The target is a bacterial sulfurtransferase of the TusA family: MDVKEDHLLDARGLKCPMPSVKTALALEQLESGGIVKVIIDDPVSRNDLPQWVKGNGHHVLGIEEKDDCVEVYVKKGGG

The starting design is an 88-residue minibinder: SYVEQQYEFLDLVDKLSPKTALELGRAHMRSVLRYKRELLAARGLSDHDDSAMKEIMKIDVNDPNMKKKIKRIVRKEIDEVDAIARAQ

Modelled complex:
């Protein structure tokens, strides 16, 4: 993706829902429109993290599949 | 380990907004119960008890004790899973 994140959250090794918990905390430190790149390798979190993001008024800008992980780009919504 | 991460959740709940804490507490409970079922299934066992999930689903987000209730319910289930994982 050609998106420049404001914060990188490496959540590899974390199991659901810990990637979502850490993402929520990271988003609290950003202004609306801020972007967190979240790196996950937990199969359950691949579905749960985007669902949490969308359900909480944030946006999934994109998901990039890598060899051994997934990179999720999350944009903080207006509230 | 999985169990250590789930105990970490208990330390983070207080940092979350009430809405987020409840939503992720429920997601946490689903994750723990799924893991518990996988552990039991590997041993040819099953568990149909959904009382912990019913209890956390009843929590009112406006309850001033909601985070305390989340932590109590979740911790009890993590303790049970930990015991199962250690019993080989």
């Amino acid at each position: 993706m050609d998106v420049k994140e404001d914060h990188l959250l490496d959540a590899r090794g974390l199991k659901c829902p810990m990637p979502s918990v850490k993402t929520a905390l990271a988003l609290e430190q950003l202004e609306s429109g801020g972007i967190v790149k979240v790196i996950i390798d937990d199969p359950v979190s691949r579905n749960d993290l985007p669902q949490w993001v969308k359900g909480n008024g944030h946006h999934v800008l994109g998901i990039e599949e890598k060899d051994d992980c997934v990179e999720v780009y999350v944009k903080k919504g207006g509230g | 380990s999985y169990v250590e991460q789930q105990y970490e959740f208990l330390d983070l709940v207080d940092k979350l907004s009430p809405k987020t804490a409840l939503e992720l507490g429920r997601a946490h409970m689903r994750s723990v119960l799924r893991y518990k079922r996988e552990l039991l299934a590997a041993r040819g066992l099953s568990d149909h008890d959904d009382s912990a999930m019913k209890e956390i689903m009843k929590i009112d987000v406006n309850d001033p004790n909601m985070k305390k209730k989340i932590k109590r319910i979740v911790r009890k289930e993590i303790d049970e899973v930990d015991a199962i994982a250690r019993a080989q």

The target site joins a loop, Gly13 to Pro17, to a helix presenting hydrophobic Met18, Val21, Ala24 and Leu25 among Ser20, Lys22 and Glu28. Trp52, Gly55 and Asn56 complete it from another helical stretch. The binder meets this surface mainly with its first two helices. All structures and binding outcomes here are computed predictions, and none comes from an assay. Each step mutates the baseline, meaning the best design so far.

## Step 1: Q6W/L12V/H28W/R34F

With Q6W/L12V/H28W/R34F, the modelled interface deteriorates sharply, and the starting design remains the baseline. There, binder Leu12 rests on target Val21 and Leu25, and binder His28 on target Pro17, while binder Gln6 and Arg34 only graze the surface. The mutant cannot be placed reliably, so its contacts are unknown. Shortening Leu12 could loosen the hydrophobic fit and the tryptophans could crowd the target loop, but neither effect is isolated.

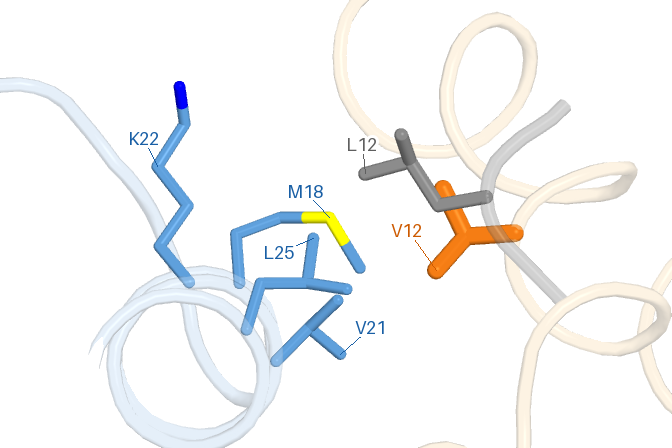
L12V beside target Met18, Val21, Lys22 and Leu25, with the old side chain in gray, the new one in orange and target residues in blue. These views use one predicted model apiece and draw its polar contacts as dashes; a bond that most other predictions lack is treated as absent in the text.

## Step 2: Y2F/E8R/K15R/A27R

The calculation disfavors Y2F/E8R/K15R/A27R, and the set is dropped. In binder helix 1, E8R removes a salt bridge to target Lys22 and most of the contact with Met18. Binder Lys19 also loses its hydrogen bond to target Asn56. These losses may outweigh the gains: binder Arg27 reaches target Trp52 and pairs with Asp48, and binder Arg15 settles against target Leu25. Binder Phe2 meets target Lys15 as the tyrosine does.

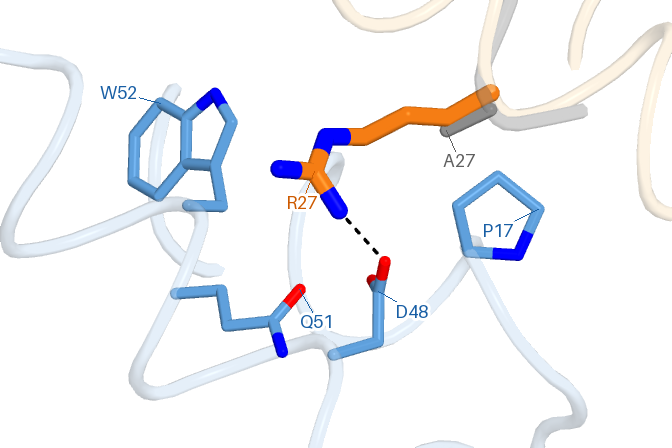
A27R with target Pro17, Asp48, Gln51 and Trp52.

## Step 3: E23Q/L24F/H28L/K54R

E23Q/L24F/H28L/K54R makes the modelled interaction stronger and becomes the baseline. In binder helix 2, Phe24 keeps the leucine's contacts with target Ser20, Val21 and Trp52 and extends to Ala24. Binder Gln23 hydrogen-bonds to target Trp52, while the bonds from binder Glu23 and Lys19 to target Asn56 disappear. Binder Leu28 stays on target Pro17, and position 54, in helix 3, makes no lasting contact. A better fit around Trp52 is plausible, but no single mutation can take the credit.

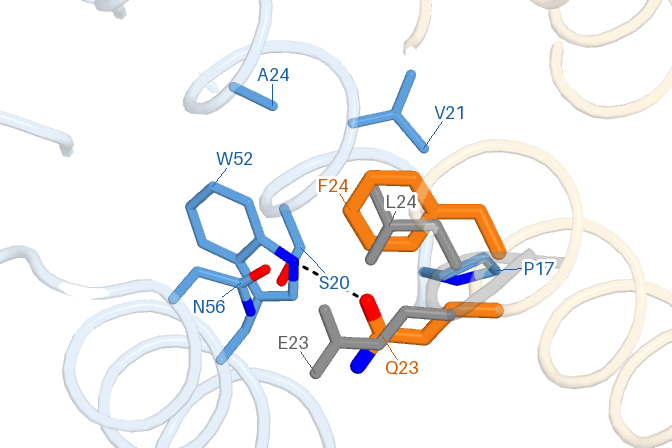
L24F and E23Q with target Pro17, Ser20, Val21, Ala24, Trp52 and Asn56.

## Step 4: T20D

The modelled interface improves with T20D, which is carried forward. Binder Thr20, in helix 2, only brushes target Trp52 in the preceding baseline. The aspartate lies near target Glu28, a pairing of like charges that would normally be unfavorable. Binder Leu16 gains contact with target Val21, while binder Gln5 loses its packing against target Lys15 and binder Gln23 its hydrogen bond to target Trp52. These contacts do not readily explain the gain.

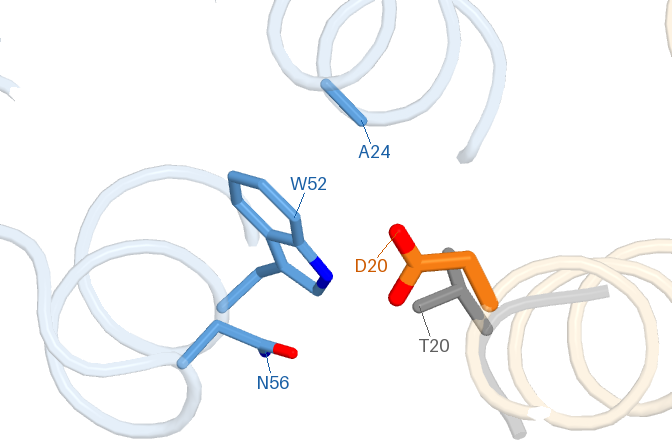
T20D with target Ala24, Trp52 and Asn56.

## Step 5: V32I

V32I leaves the modelled interface essentially unchanged and is not kept. Neither valine nor isoleucine at this position in binder helix 2 stays in touch with the target, so the extra carbon presumably has little to contribute.

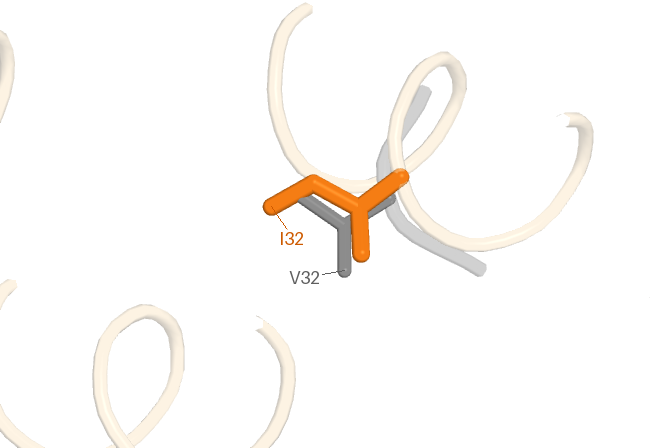
V32I, with no target residue near enough to be drawn.

## Step 6: L12M

The calculation is about indifferent to L12M, so leucine stays. Binder Met12, in helix 1, retains target Val21 and Leu25 and also reaches Met18 and Lys22. Either aliphatic side chain appears to cover this hydrophobic patch adequately, and the longer reach brings no evident benefit.

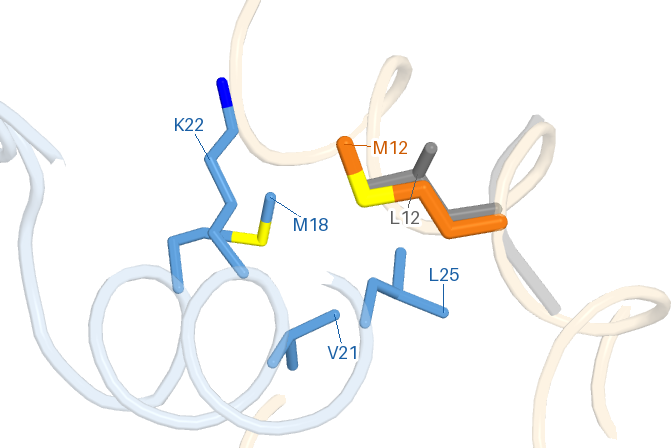
L12M with target Met18, Val21, Lys22 and Leu25.

## Step 7: R54E

After R54E, the modelled interaction is about as strong as before, and the baseline keeps arginine. This position in binder helix 3 has no persistent target contact with either side chain, which probably explains why reversing its charge matters so little.

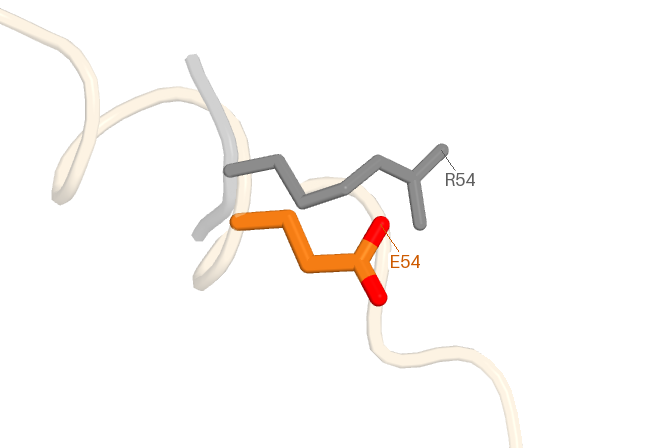
R54E, with no target residue close enough to appear.

## Step 8: K15H/D20Y/Q23F/F24M

K15H/D20Y/Q23F/F24M is strongly disfavored by the calculation and is discarded. Binder Tyr20 lies against target Ala24, Trp52 and Asn56 and hydrogen-bonds to His58, and binder Phe23 also meets target Trp52. Binder His15 remains peripheral. However, binder Met24 falls short of target Ala24, and binder Phe9 and Leu16 lose target Met18 and Val21, respectively. The new rings may shift the binder off the hydrophobic patch, so that local gains come at a cost elsewhere.

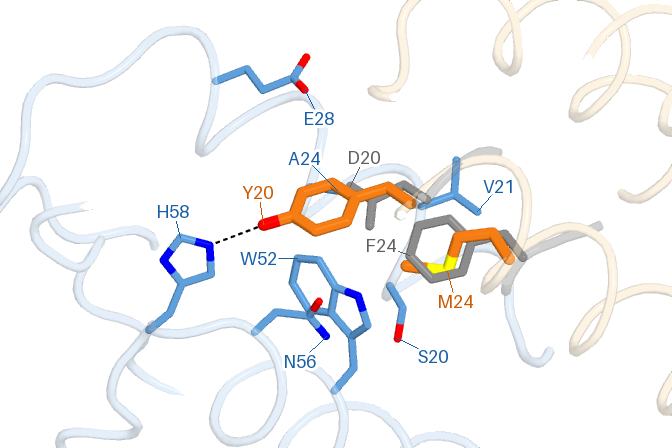
F24M and D20Y with target Ser20, Val21, Ala24, Glu28, Trp52, Asn56 and His58.

## Step 9: Q5E/S17N/D20M/F24H

With Q5E/S17N/D20M/F24H, the modelled interaction gets much weaker, and the baseline stands. Binder Glu5 keeps a hydrogen bond to the backbone of target Lys15 but loses the one to Gly13. Binder His24 hydrogen-bonds to target Trp52 but gives up Ala24 and puts a polar ring beside Val21. Binder Met20 contacts target Trp52 and Asn56, while binder Asn17, in a loop, stays marginal. Binder Phe9 and Leu16 again lose target Met18 and Val21. Poorer loop bonding and poorer hydrophobic cover could both contribute.

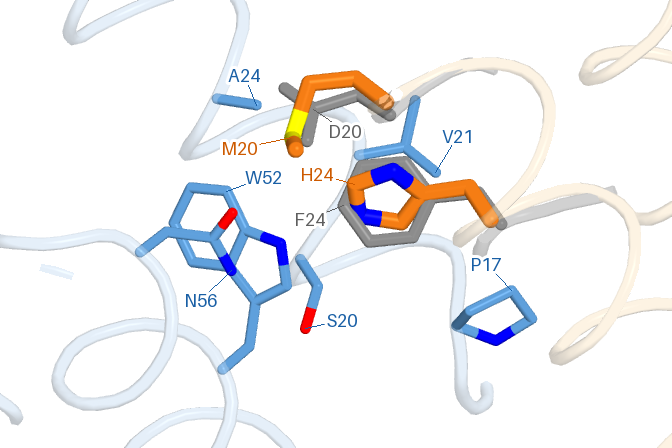
F24H and D20M with target Pro17, Ser20, Val21, Ala24, Trp52 and Asn56.

## Step 10: Y2Q

Y2Q is favored by the calculation and joins the baseline. At the start of binder helix 1, glutamine lies against target Lys15 just as tyrosine does, so the local contact leaves the gain unexplained. A flexible polar side chain may simply suit this edge. In the model of the new baseline, binder Asp20 touches and hydrogen-bonds to target Trp52.

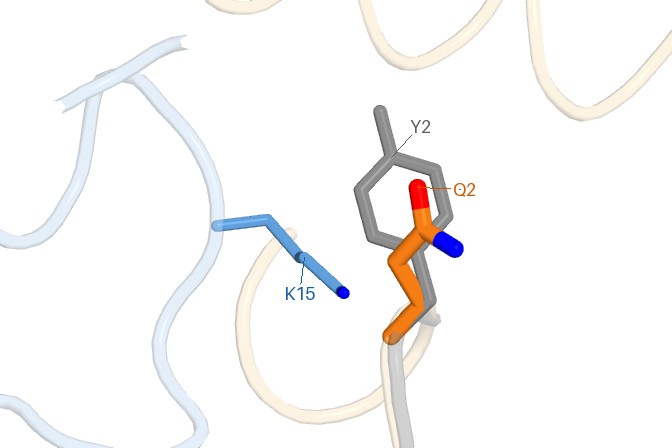
Y2Q with target Lys15.

## Step 11: Q5Y

The modelled interface deteriorates with Q5Y, so glutamine is retained. Binder Gln5, in helix 1, hydrogen-bonds to the backbone of target Gly13 and Lys15 and leans on Leu14. Tyrosine trades all this for packing against target Lys15 and Met18, and binder Asp20 loses its hydrogen bond to target Trp52. Glutamine's amide can both donate and accept hydrogen bonds, which seems to suit the loop backbone better than a ring does.

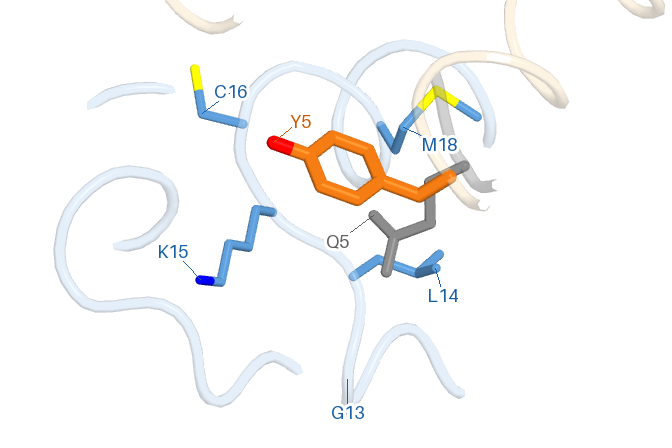
Q5Y with target Gly13, Leu14, Lys15, Cys16 and Met18.

## Step 12: E8G/F9L/L12D/F24V

The calculation heavily disfavors E8G/F9L/L12D/F24V, and none of the set is kept. No dependable bound arrangement emerges. In the baseline, binder Glu8 pairs with target Lys22, and binder Phe9, Leu12 and Phe24 converge on target Val21. The mutations remove the salt-bridge partner, shrink both aromatics and aim a charge at a hydrophobic patch, and glycine may also destabilize helix 1. Any of these could be responsible.

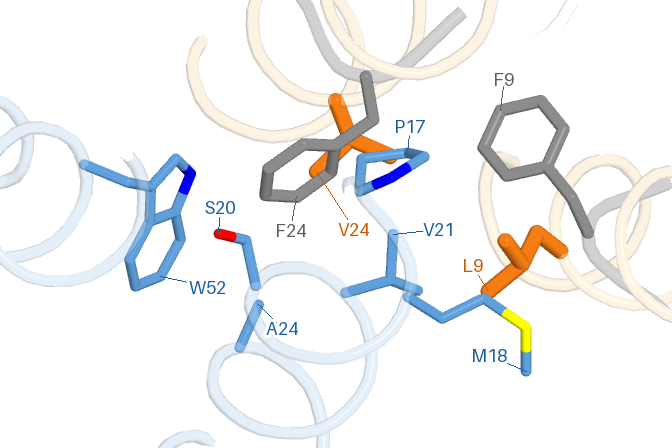
F24V and F9L with target Pro17, Met18, Ser20, Val21, Ala24 and Trp52.

## Step 13: Q5M/K19E/D20R/L28E

Q5M/K19E/D20R/L28E weakens the modelled interaction and is set aside. Binder Met5 still touches target Leu14 but lacks the hydrogen bonds to the loop backbone. Binder Arg20 remains against target Trp52 without the aspartate's hydrogen bond, though binder Gln23 forms one. Binder Glu28 brings a charge to target Pro17, and position 19 loses its faint contact with target Gly55 and Asn56. The lost bonds resemble those of step 11 and are a plausible cause, though not isolated here.

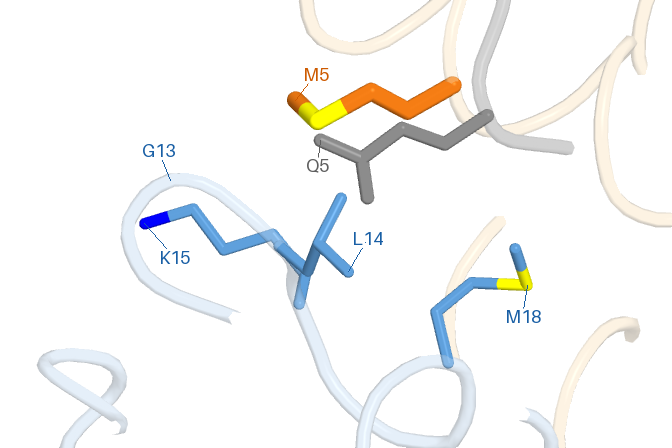
Q5M with target Gly13, Leu14, Lys15 and Met18.

## Step 14: L12F

With L12F, the modelled interaction gets weaker, and leucine stays. Binder Phe12 keeps target Val21 and Leu25 and adds Met18, so lost contacts are not the explanation. Since methionine is tolerated here, the rigid, bulky ring may fit less comfortably than an aliphatic chain.

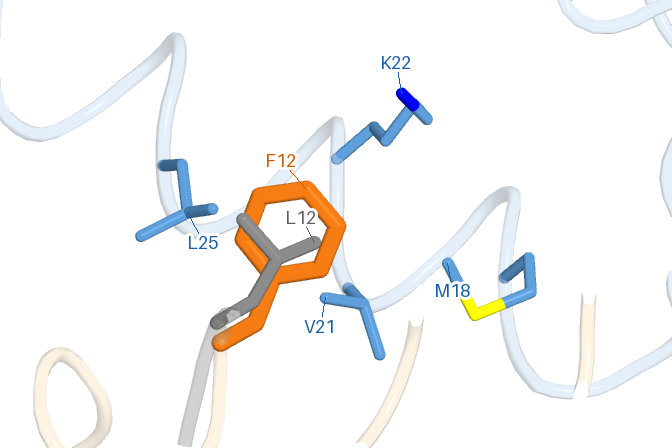
L12F with target Met18, Val21, Lys22 and Leu25.

## Step 15: L28H

L28H, a return to the starting residue, makes little difference to the modelled interface and is not adopted. Both side chains lie against target Pro17, although binder Phe24 loses touch with target Ala24 in the mutant. This suggests that H28L is not the main source of the gain in step 3.

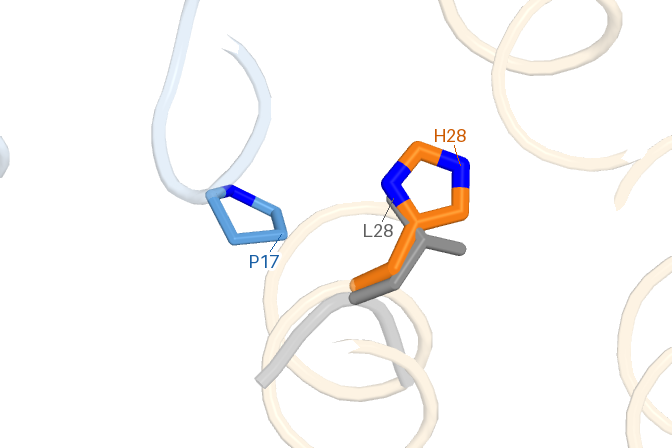
L28H with target Pro17.

## Step 16: A27L

The modelled interaction holds roughly level with A27L, and the baseline keeps alanine. From binder helix 2, either residue contacts target Pro17. Leucine finds no further partner, so a methyl group appears sufficient.

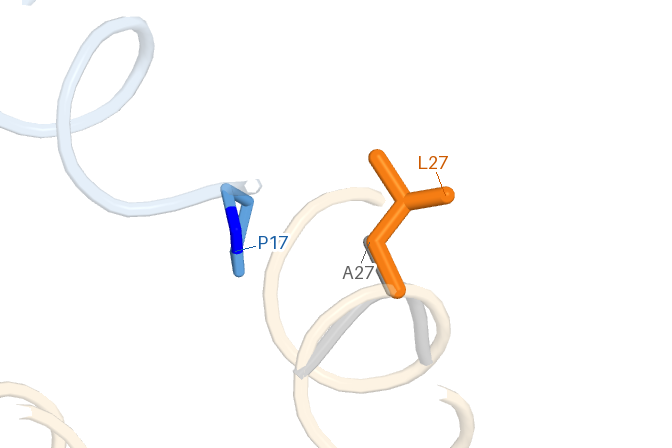
A27L with target Pro17.

## Step 17: A27W

A27W is neither clearly favored nor disfavored by the calculation, so the baseline is unchanged. Binder Trp27 spreads from target Pro17 to Cys16, Asp48 and Trp52, and binder Lys19 gains a hydrogen bond to the backbone of target Gly55. There is apparently room for a large ring, but the contacts do not show why it brings no gain.

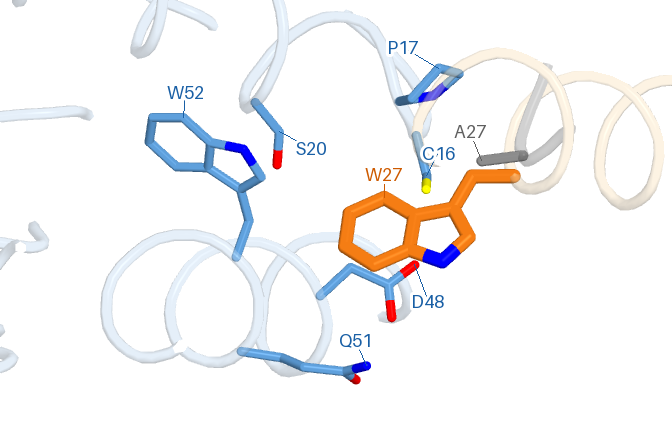
A27W with target Cys16, Pro17, Ser20, Asp48, Gln51 and Trp52.

## Step 18: F24L

The reversion F24L leaves the modelled interface about as good as before, and phenylalanine is retained. Binder Leu24 holds target Ser20, Val21 and Trp52 but not Pro17 or Ala24. Binder Phe9 loses target Met18, binder Leu12 shifts from target Val21 to Lys22, and the hydrogen bond to target Trp52 passes from binder Asp20 to Gln23. The interface seems to adjust to either residue, so L24F alone is unlikely to explain step 3.

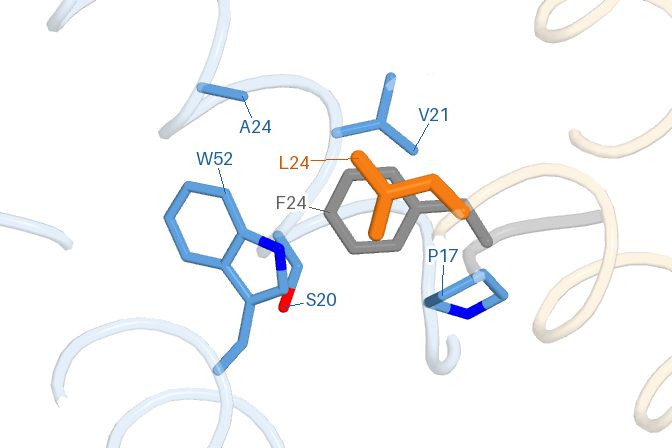
F24L with target Pro17, Ser20, Val21, Ala24 and Trp52.

## Final design

The best design is the baseline from step 10, carrying Y2Q/T20D/E23Q/L24F/H28L/K54R. The calculation favors it by a wide margin over the start and predicts its interface with confidence.

Its sequence is: SQVEQQYEFLDLVDKLSPKDALQFGRALMRSVLRYKRELLAARGLSDHDDSAMREIMKIDVNDPNMKKKIKRIVRKEIDEVDAIARAQ

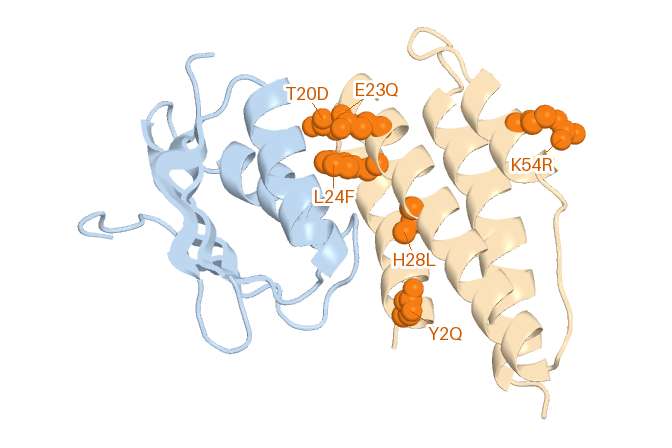
The whole final complex, with the target in pale blue, the binder in pale orange and side chains that differ from the start as orange spheres.

## What the target wants

The predictions favor hydrophobic cover over target Met18, Val21 and Leu25, supplied by binder Phe9, Leu12, Leu16 and Phe24. Position 12 does best with an aliphatic chain, leucine or methionine, while position 24 accepts phenylalanine or leucine. Over target Pro17 there is more freedom: binder position 27 tolerates alanine, leucine or tryptophan, and position 28 leucine or histidine.

Around that patch, the predictions favor polar residues. Binder Gln5 hydrogen-bonds to the target loop backbone, glutamine is preferred to tyrosine at position 2, and aspartate to threonine at position 20, beside target Trp52. The final model also keeps the salt bridge from binder Glu8 to target Lys22 and the hydrogen bond from binder Ser31 to the backbone of target Cys16, though neither is tested alone.

Tyrosine at binder position 5 and phenylalanine at 12 are individually disfavored. Removing Glu8, placing large residues at 20 and making the hydrophobic positions small or charged also look risky, but only on evidence from combined mutations. Added contacts alone do not predict stronger binding here, and the models argue against gaining them at the expense of the loop hydrogen bonds or the central hydrophobic fit.